Target: an acetyltransferase from bacteria; the sequence may be one domain of it. MFMKDKRSGNLIRVDELSKLASPHETSVAGHRQAGEEEQDREAFDKSDLTFPSGEALPRCWVDASYQLRQRTG
Starting design: a minibinder of 72 residues. MSIKELFKEVQENLDEASAKVAAAGNEIYTHIFSRLAERFAELKASDGDSDEFYEEVYMLLASLRQLLEEIN

Modelled complex:
């Protein structure tokens, strides 16, 4: 799955979707796409990532204190 | 591969991922799946035919295959 590094505009192929979408992970491993060349595995801070459109990551992917508390039920 | 064949491939992977995500009951994978399904609907509605459009559809297909791999 591809994200964008908002600093460079490069696409990042993310290694693990479960870490990308987990609020308990502040970073995720991936591979920067520089031109037609995929770079070596690197750690990316989620605060530097957006969707390729430029849309910010959902807060529930980046903020462990953000409450979508389970409703009592 | 034609756009028709590519969309068929994407739809098949979406259907499989939908079933696996529902069976897994994992909120994280459910959010990822919902986003990928939404993206496919957007791409279909755009009726594109550029190289960039094809690349976006291929990236979507790769993301679906990655999701299927991670659930298993």
């Amino acid at each position: 799955m591809f994200m964008k590094d908002k600093r460079s505009g490069n696409l990042i192929r993310v290694d693990e979707l479960s870490k990308l979408a987990s609020p308990h992970e502040t970073s995720v491993a991936g591979h920067r796409q520089a031109g037609e060349e995929e770079q070596d595995r690197e750690a990316f801070d989620k605060s530097d990532l957006t969707f390729p459109s430029g849309e910010a990551l959902p807060r529930c992917w980046v903020d462990a204190s953000y409450q979508l508390r389970q409703r009592t039920g | 591969m034609s756009i028709k064949e590519l969309f068929k491939e994407v739809q098949e992977n979406l259907d499989e991922a939908s079933a696996k995500v529902a069976a897994a009951g994992n909120e994280i994978y459910t959010h990822i799946f919902s986003r990928l399904a939404e993206r496919f609907a957007e791409l279909k509605a755009s009726d594109g035919d550029s190289d960039e459009f094809y690349e976006e559809v291929y990236m979507l297909l790769a993301s679906l295959r990655q999701l299927l791999e991670e659930i298993n």

Every structure and every verdict on binding below was computed; nothing was measured in a laboratory.

## Candidate 1: L36A with E70Y

Predicted binding change for L36A with E70Y: a large decrease, so the starting design remained the reference. In helix 3 of the binder, E70 packed against E16 and L17 of the target, and its side chain hydrogen-bonded to the backbone of L17 and S18. L36, in helix 2, only grazed the target's M1. The model no longer placed the pair with confidence, so no new contacts can be read. Tyrosine lacks glutamate's charge and is bulkier, which may have cost the E70 contacts, but the two edits were not separated.

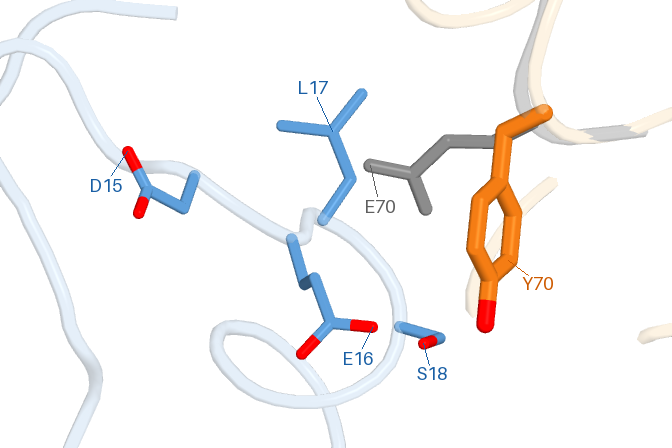
E70Y laid onto the reference's pose, with the old side chain in gray, the new one in orange and the target's D15, E16, L17 and S18 in blue. In every panel, a dashed line is a polar contact in that particular model; the text goes by what most predictions agree on, which may be fewer bonds.

## Candidate 2: Y58W

Tried Y58W; binding to the target held about steady, per the model, and the edit was not carried forward. Y58 lies in helix 3 but had no steady contact with the target, and neither did the tryptophan. Exchanging one aromatic ring for a larger one away from the interface probably gave the target nothing new to meet.

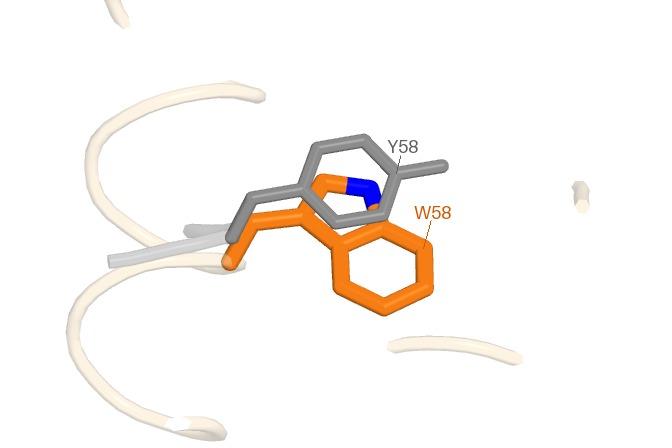
Y58W, with no target residue close enough to be drawn.

## Candidate 3: S34A

Applied to the reference, S34A was predicted to be roughly binding-neutral, and the reference stood. S34 is in helix 2, yet it had no steady contact with the target before the edit or after it. The loss of a small hydroxyl there seems to have gone unnoticed by the interface.

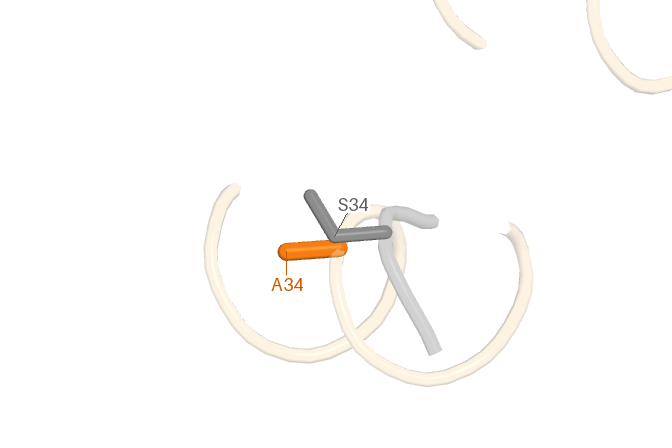
S34A, with no target residue close enough to be drawn.

## Candidate 4: I32A with E70Q

Predicted binding change for I32A with E70Q: a decrease, and the reference was kept. I32, in helix 2, had packed on the target's L17, A21 and W61; the alanine kept only W61. Q70 still hydrogen-bonded through its side chain to target backbone, now at D15 and L17, but no longer packed on E16 and L17. The pose shifted, and I28 and Y29 of the binder lost their packing on S18, I28 also losing S22. The smaller alanine probably left part of the greasy contact unfilled, though the share owed to each edit is unknown.

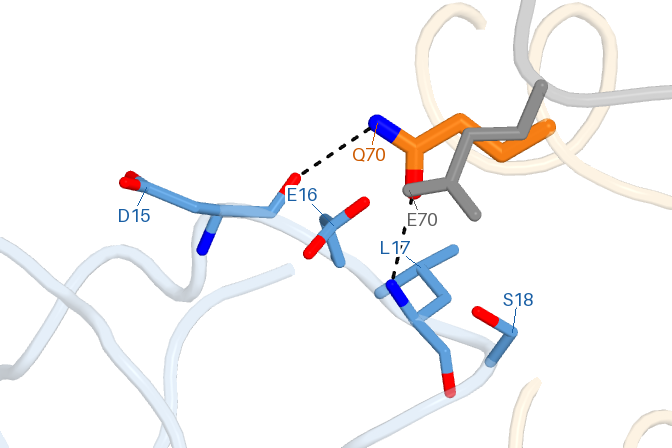
E70Q beside the target's D15, E16, L17 and S18.

## Candidate 5: I28P with E38R

Tried I28P with E38R; binding to the target rose, per the model, and both edits were carried into the new reference. Position 28, in helix 2, packed on the target's S18, A21 and S22 with either residue. E38, further along the same helix, had no steady contact, whereas R38 formed a salt bridge with the target's E55. That new pairing of opposite charges is the visible gain and a plausible reason, but the proline's own effect was not isolated.

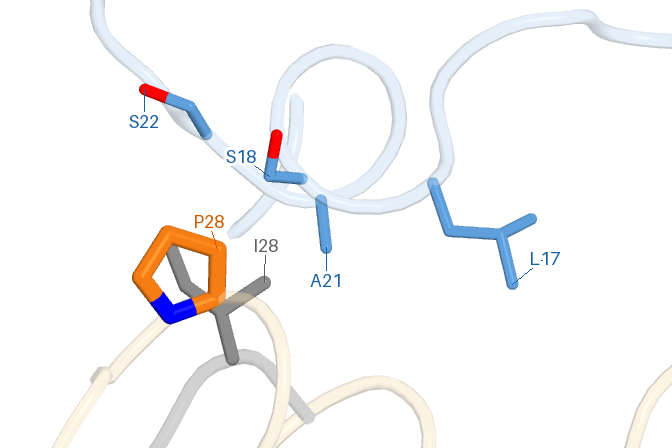
I28P beside the target's L17, S18, A21 and S22.

## Candidate 6: H31R

Applied to the reference, H31R was predicted to favor binding, and it was carried forward. H31, in helix 2, had packed on W61 of the target. R31 kept that contact, added packing on A21 and C60, and hydrogen-bonded through its side chain to the backbone of both. Arginine is longer than histidine and rich in hydrogen-bond donors, which likely let it reach more of this surface.

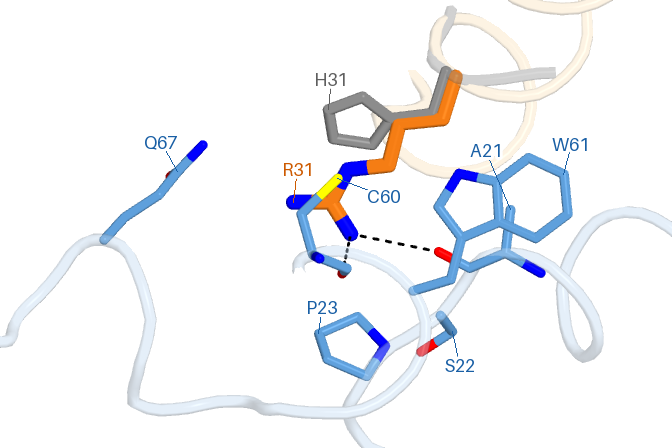
H31R beside the target's A21, S22, P23, C60, W61 and Q67.

## Candidate 7: L36W with Q66M

Predicted binding change for L36W with Q66M: a large decrease, leaving the reference in place. L36, in helix 2, packed on the target's M1. Q66, in helix 3, packed on L17 and hydrogen-bonded through its side chain to the backbone of M1 and V14. No confident arrangement of the complex survived. Methionine cannot replace glutamine's hydrogen bonds, a likely part of the cost, but the bulky tryptophan may have contributed as well.

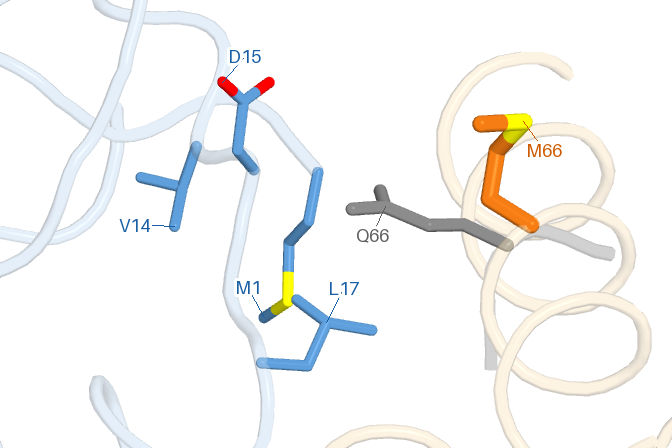
Q66M laid onto the reference's pose, beside the target's M1, V14, D15 and L17.

## Candidate 8: P28R with R31Q

Tried P28R with R31Q; binding to the target dropped sharply, per the model, and neither edit was kept. P28 had packed on S18, A21 and S22 of the target, while R31 held A21, C60 and W61 and the backbone of the first two. The model could not settle on a pose. A long, charged arginine in place of compact proline, and a shorter, neutral glutamine in place of arginine, may each have hurt; the pair cannot be disentangled.

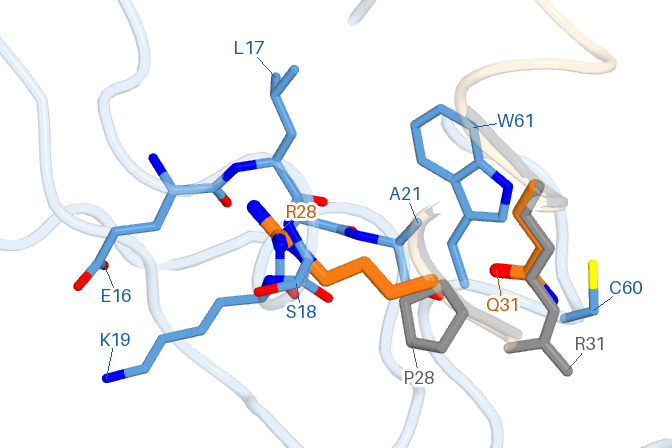
P28R and R31Q laid onto the reference's pose, beside target residues including S18, A21, C60 and W61.

## Candidate 9: R35Y

Applied to the reference, R35Y was predicted to be about binding-neutral, and the reference stayed as it was. R35, in helix 2, packed on the target's F51 and W61 and made a salt bridge with E55. Y35 gave up the salt bridge, kept both aromatic neighbors and added M1. Elsewhere, the binder's I32 gained L20 and its M59 gained P52. The aromatic packing plausibly offset the lost charge pairing.

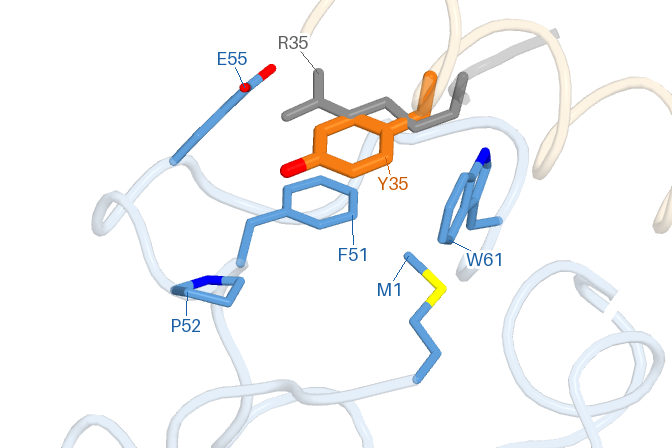
R35Y beside the target's M1, F51, P52, E55 and W61.

## Candidate 10: S63D

Predicted binding change for S63D: a large decrease, so the reference went on unaltered. S63 sits in helix 3 and packed on M1, at the start of the target's chain. With aspartate there, the complex had no reliable predicted pose. A negative charge beside a greasy methionine side chain is a poor match, although that one contact hardly accounts for so large a loss.

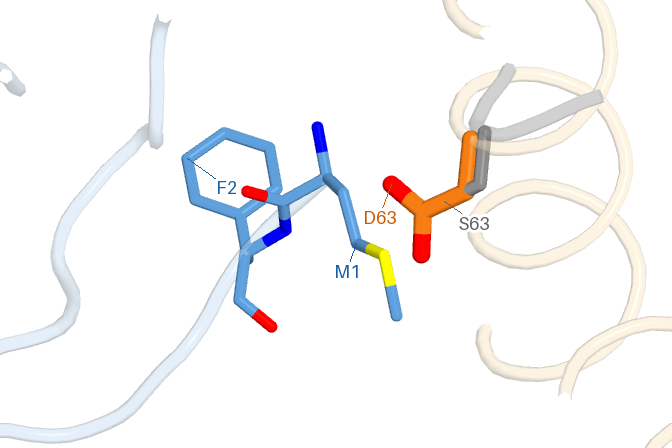
S63D laid onto the reference's pose, beside the target's M1 and F2.

## Candidate 11: E27N, S63V, L67F and E70M

Tried E27N, S63V, L67F and E70M together; binding to the target fell by a large margin, per the model, and none was carried forward. E27, in helix 2, had merely brushed the target's Q67. The other three are in helix 3: S63 packed on M1, L67 on L17, and E70 on E16 and L17, with a side-chain hydrogen bond to the backbone of L17. The predicted complex lost its definition. Methionine removes the charge and hydrogen bonding of E70, one possible cause among four edits.

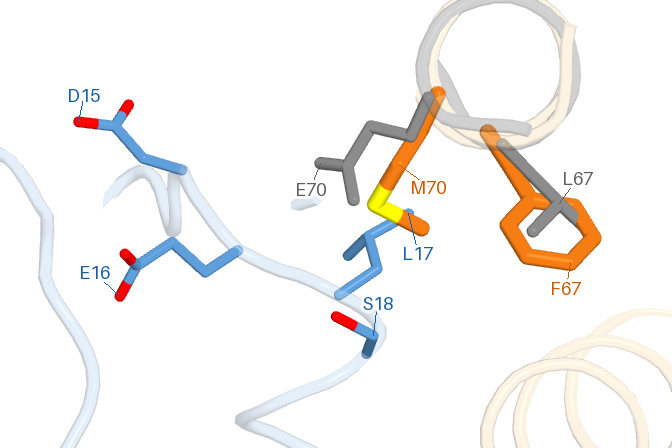
L67F and E70M laid onto the reference's pose, beside the target's D15, E16, L17 and S18.

## Candidate 12: V10T

Applied to the reference, V10T was predicted to leave binding much the same, and it was not adopted. V10 belongs to helix 1 and had no steady contact with the target; T10 had none either. A similar-sized, more polar side chain had no partner there to gain or lose.

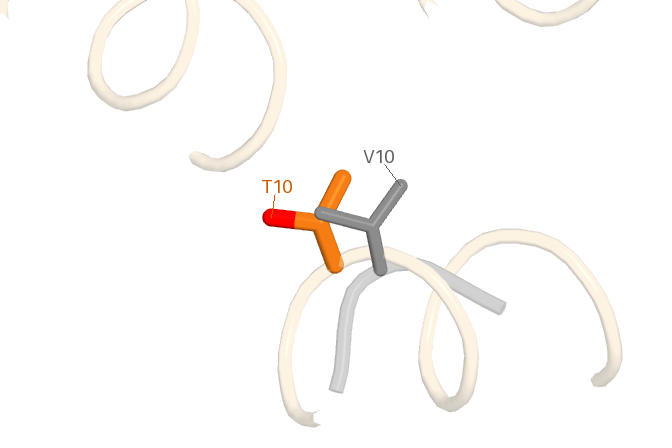
V10T, with no target residue close enough to be drawn.

## Candidate 13: P28F, Y29M, I32M and R35K

Predicted binding change for P28F, Y29M, I32M and R35K: a large decrease, and the reference was retained. All four lie in helix 2. P28 packed on S18, A21 and S22 of the target, Y29 on S18, I32 on M1, L17, A21 and W61, and R35 on F51 and W61 with a salt bridge to E55. No trustworthy pose remained. Altering the size and shape of so many contact residues at once probably upset the packing, but no single edit can be blamed.

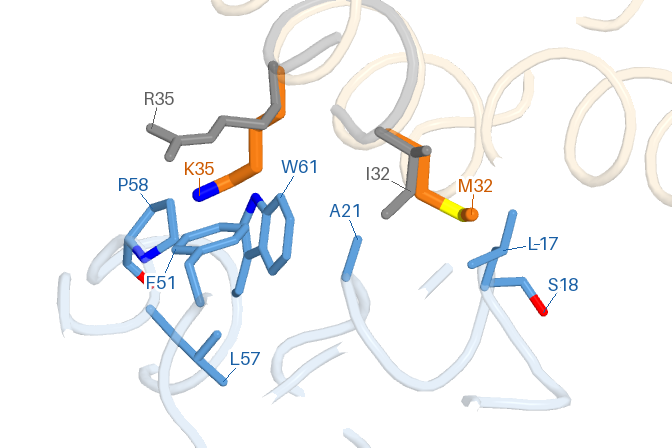
I32M and R35K laid onto the reference's pose, beside target residues including L17, A21, F51 and W61.

## Candidate 14: E70D

Tried E70D; binding to the target dropped, per the model, and the reference was unchanged. E70 had packed on E16 and L17 of the target and hydrogen-bonded through its side chain to the backbone of L17. D70 made only marginal contact with D15 and L17. Because aspartate carries the same charge on a shorter side chain, reach is the likely difference, and here the edit stood alone.

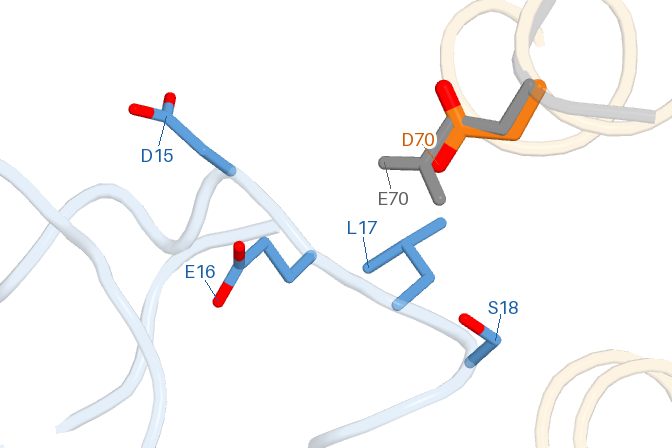
E70D beside the target's D15, E16, L17 and S18.

## Candidate 15: R35Y with L36M

Applied to the reference, R35Y with L36M was predicted to be close to binding-neutral, and neither edit was carried forward. Y35 again lost the salt bridge with the target's E55, kept F51 and W61, and gained M1. M36 packed on M1 just as L36 had. The binder's I32 also picked up L20, and its M59 picked up L11 and P52. Leucine and methionine are both greasy and flexible enough to suit M1, which may be why the exchange mattered little.

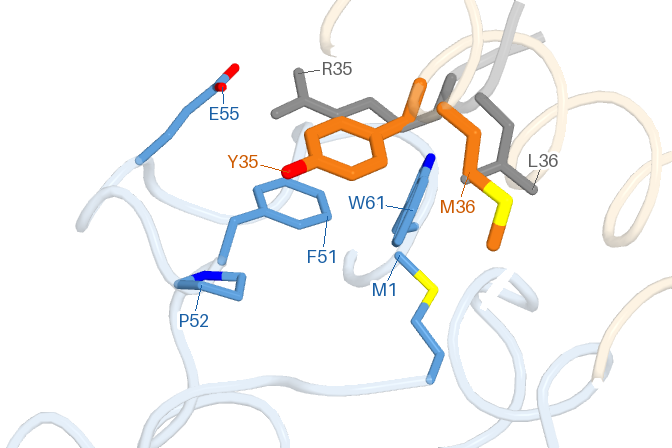
R35Y and L36M beside the target's M1, F51, P52, E55 and W61.

## Candidate 16: Y29W with E70N

Predicted binding change for Y29W with E70N: a large decrease, with the reference kept. Y29, in helix 2, packed on the target's S18; E70, in helix 3, held E16 and L17. The model gave no dependable placement afterward. Asparagine is both shorter than glutamate and uncharged, a probable handicap, but the effect of the larger tryptophan was not tested separately.

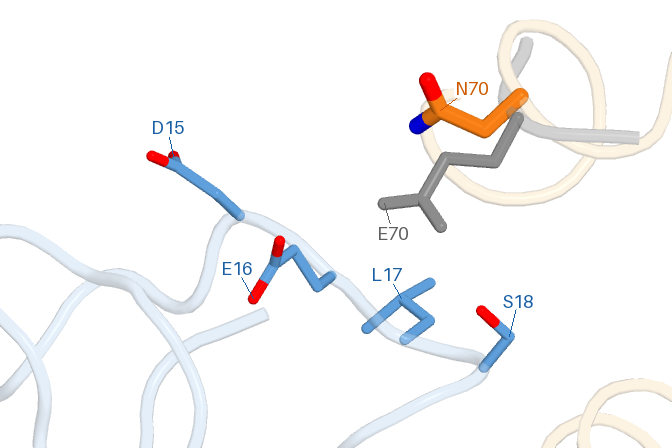
E70N laid onto the reference's pose, beside the target's D15, E16, L17 and S18.

## Candidate 17: Y29L, R31F, M59F and E70D

Tried Y29L, R31F, M59F and E70D together; binding to the target fell steeply, per the model, and the reference held. Before the edits, Y29 packed on S18 of the target, M59 on F2, and E70 on E16 and L17, while R31 packed on A21, C60 and W61 and hydrogen-bonded to the backbone of A21 and C60. None of these contacts could be confirmed afterward. Phenylalanine cannot make R31's hydrogen bonds, which may have added to the loss, though the four effects are mixed.

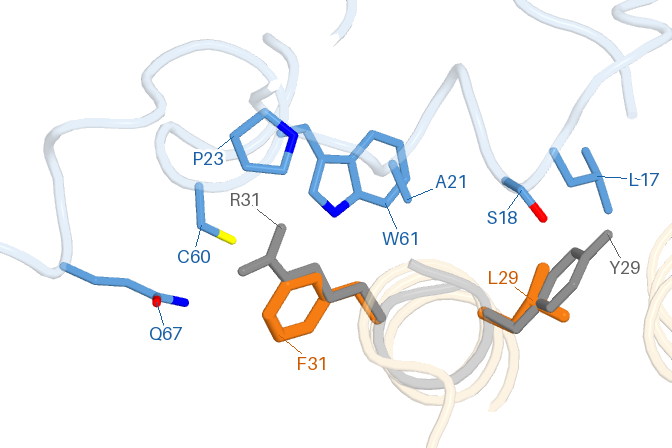
Y29L and R31F beside target residues including L17, S18, A21, C60 and W61.

## Candidate 18: S63G

Applied to the reference, S63G was predicted to disfavor binding strongly, and it was dropped. S63 had packed on the target's M1, and glycine has no side chain with which to do so. Glycine also tends to loosen a helix, a possible second cost. The complex was again left without a confident pose, more than one lost contact would readily explain.

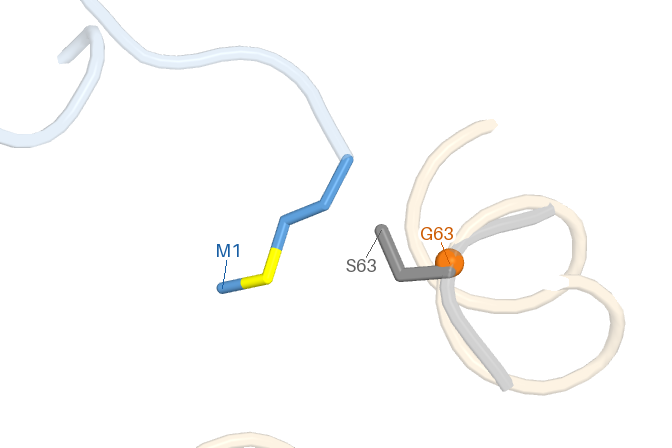
S63G laid onto the reference's pose, beside the target's M1.

## Candidate 19: A41G, D51P, A62E and L64I

Predicted binding change for A41G, D51P, A62E and L64I: an increase, and all four were carried forward. A41, in helix 2, and D51, A62 and L64, in helix 3, had no steady contact with the target. Afterward, E62 formed a salt bridge with the target's R13, while G41, P51 and I64 still touched nothing steadily. The new charge pairing is the likeliest source of the gain, but the other three edits were not tested apart from it.

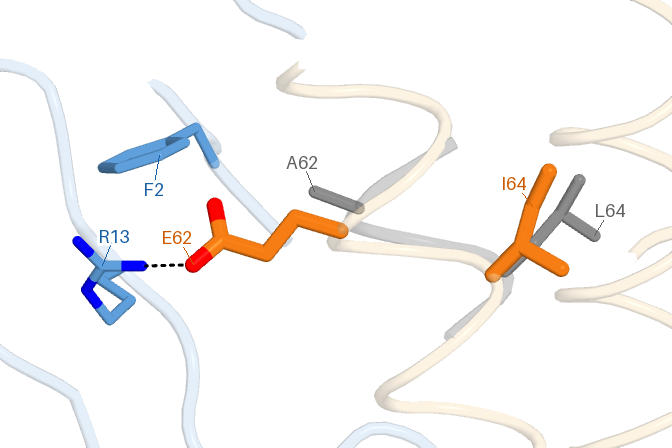
A62E and L64I beside the target's F2 and R13.

## The overall best design

The last candidate is the overall best, predicted to bind far better than the starting design. It carries I28P, H31R, E38R, A41G, D51P, A62E and L64I. MSIKELFKEVQENLDEASAKVAAAGNEPYTRIFSRLARRFGELKASDGDSPEFYEEVYMLLESIRQLLEEIN

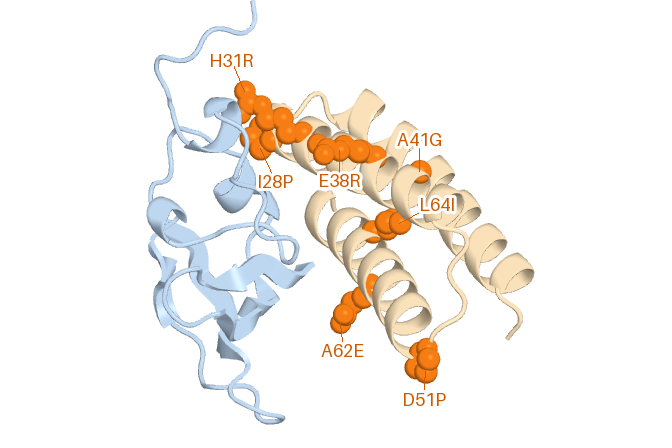
The whole complex, with the target in pale blue, the binder in pale orange and the side chains that differ from the start as orange spheres.

## What this target wants from a binder

The predictions favor a binder that lays two helices against the target. Helix 2 covers L17, S18, A21 and W61, and there they favor a compact residue at 28, with isoleucine and proline both making the contacts, and a greasy one at 32. Arginine at 31 has the clearest support, since H31R helped on its own. Position 35 is more tolerant: arginine and tyrosine scored alike. At 36, leucine or methionine suits M1.

In helix 3, position 70 favors glutamate. Shortening it to aspartate was predicted to weaken binding on its own, and every other replacement came in a losing combination. Position 63 favors serine: aspartate and glycine each failed alone in the model, and valine failed in a group. Glutamine at 66, which reaches target backbone, and leucine at 67 look worth keeping, though each was tested only alongside other edits.

Charge is best placed opposite its partner, as with R38 facing E55 and E62 facing R13. Both pairings appeared in improved candidates, but never alone. The predictions advise against changing several contact residues together, and suggest that single swaps away from the interface, such as Y58W, S34A and V10T, do little.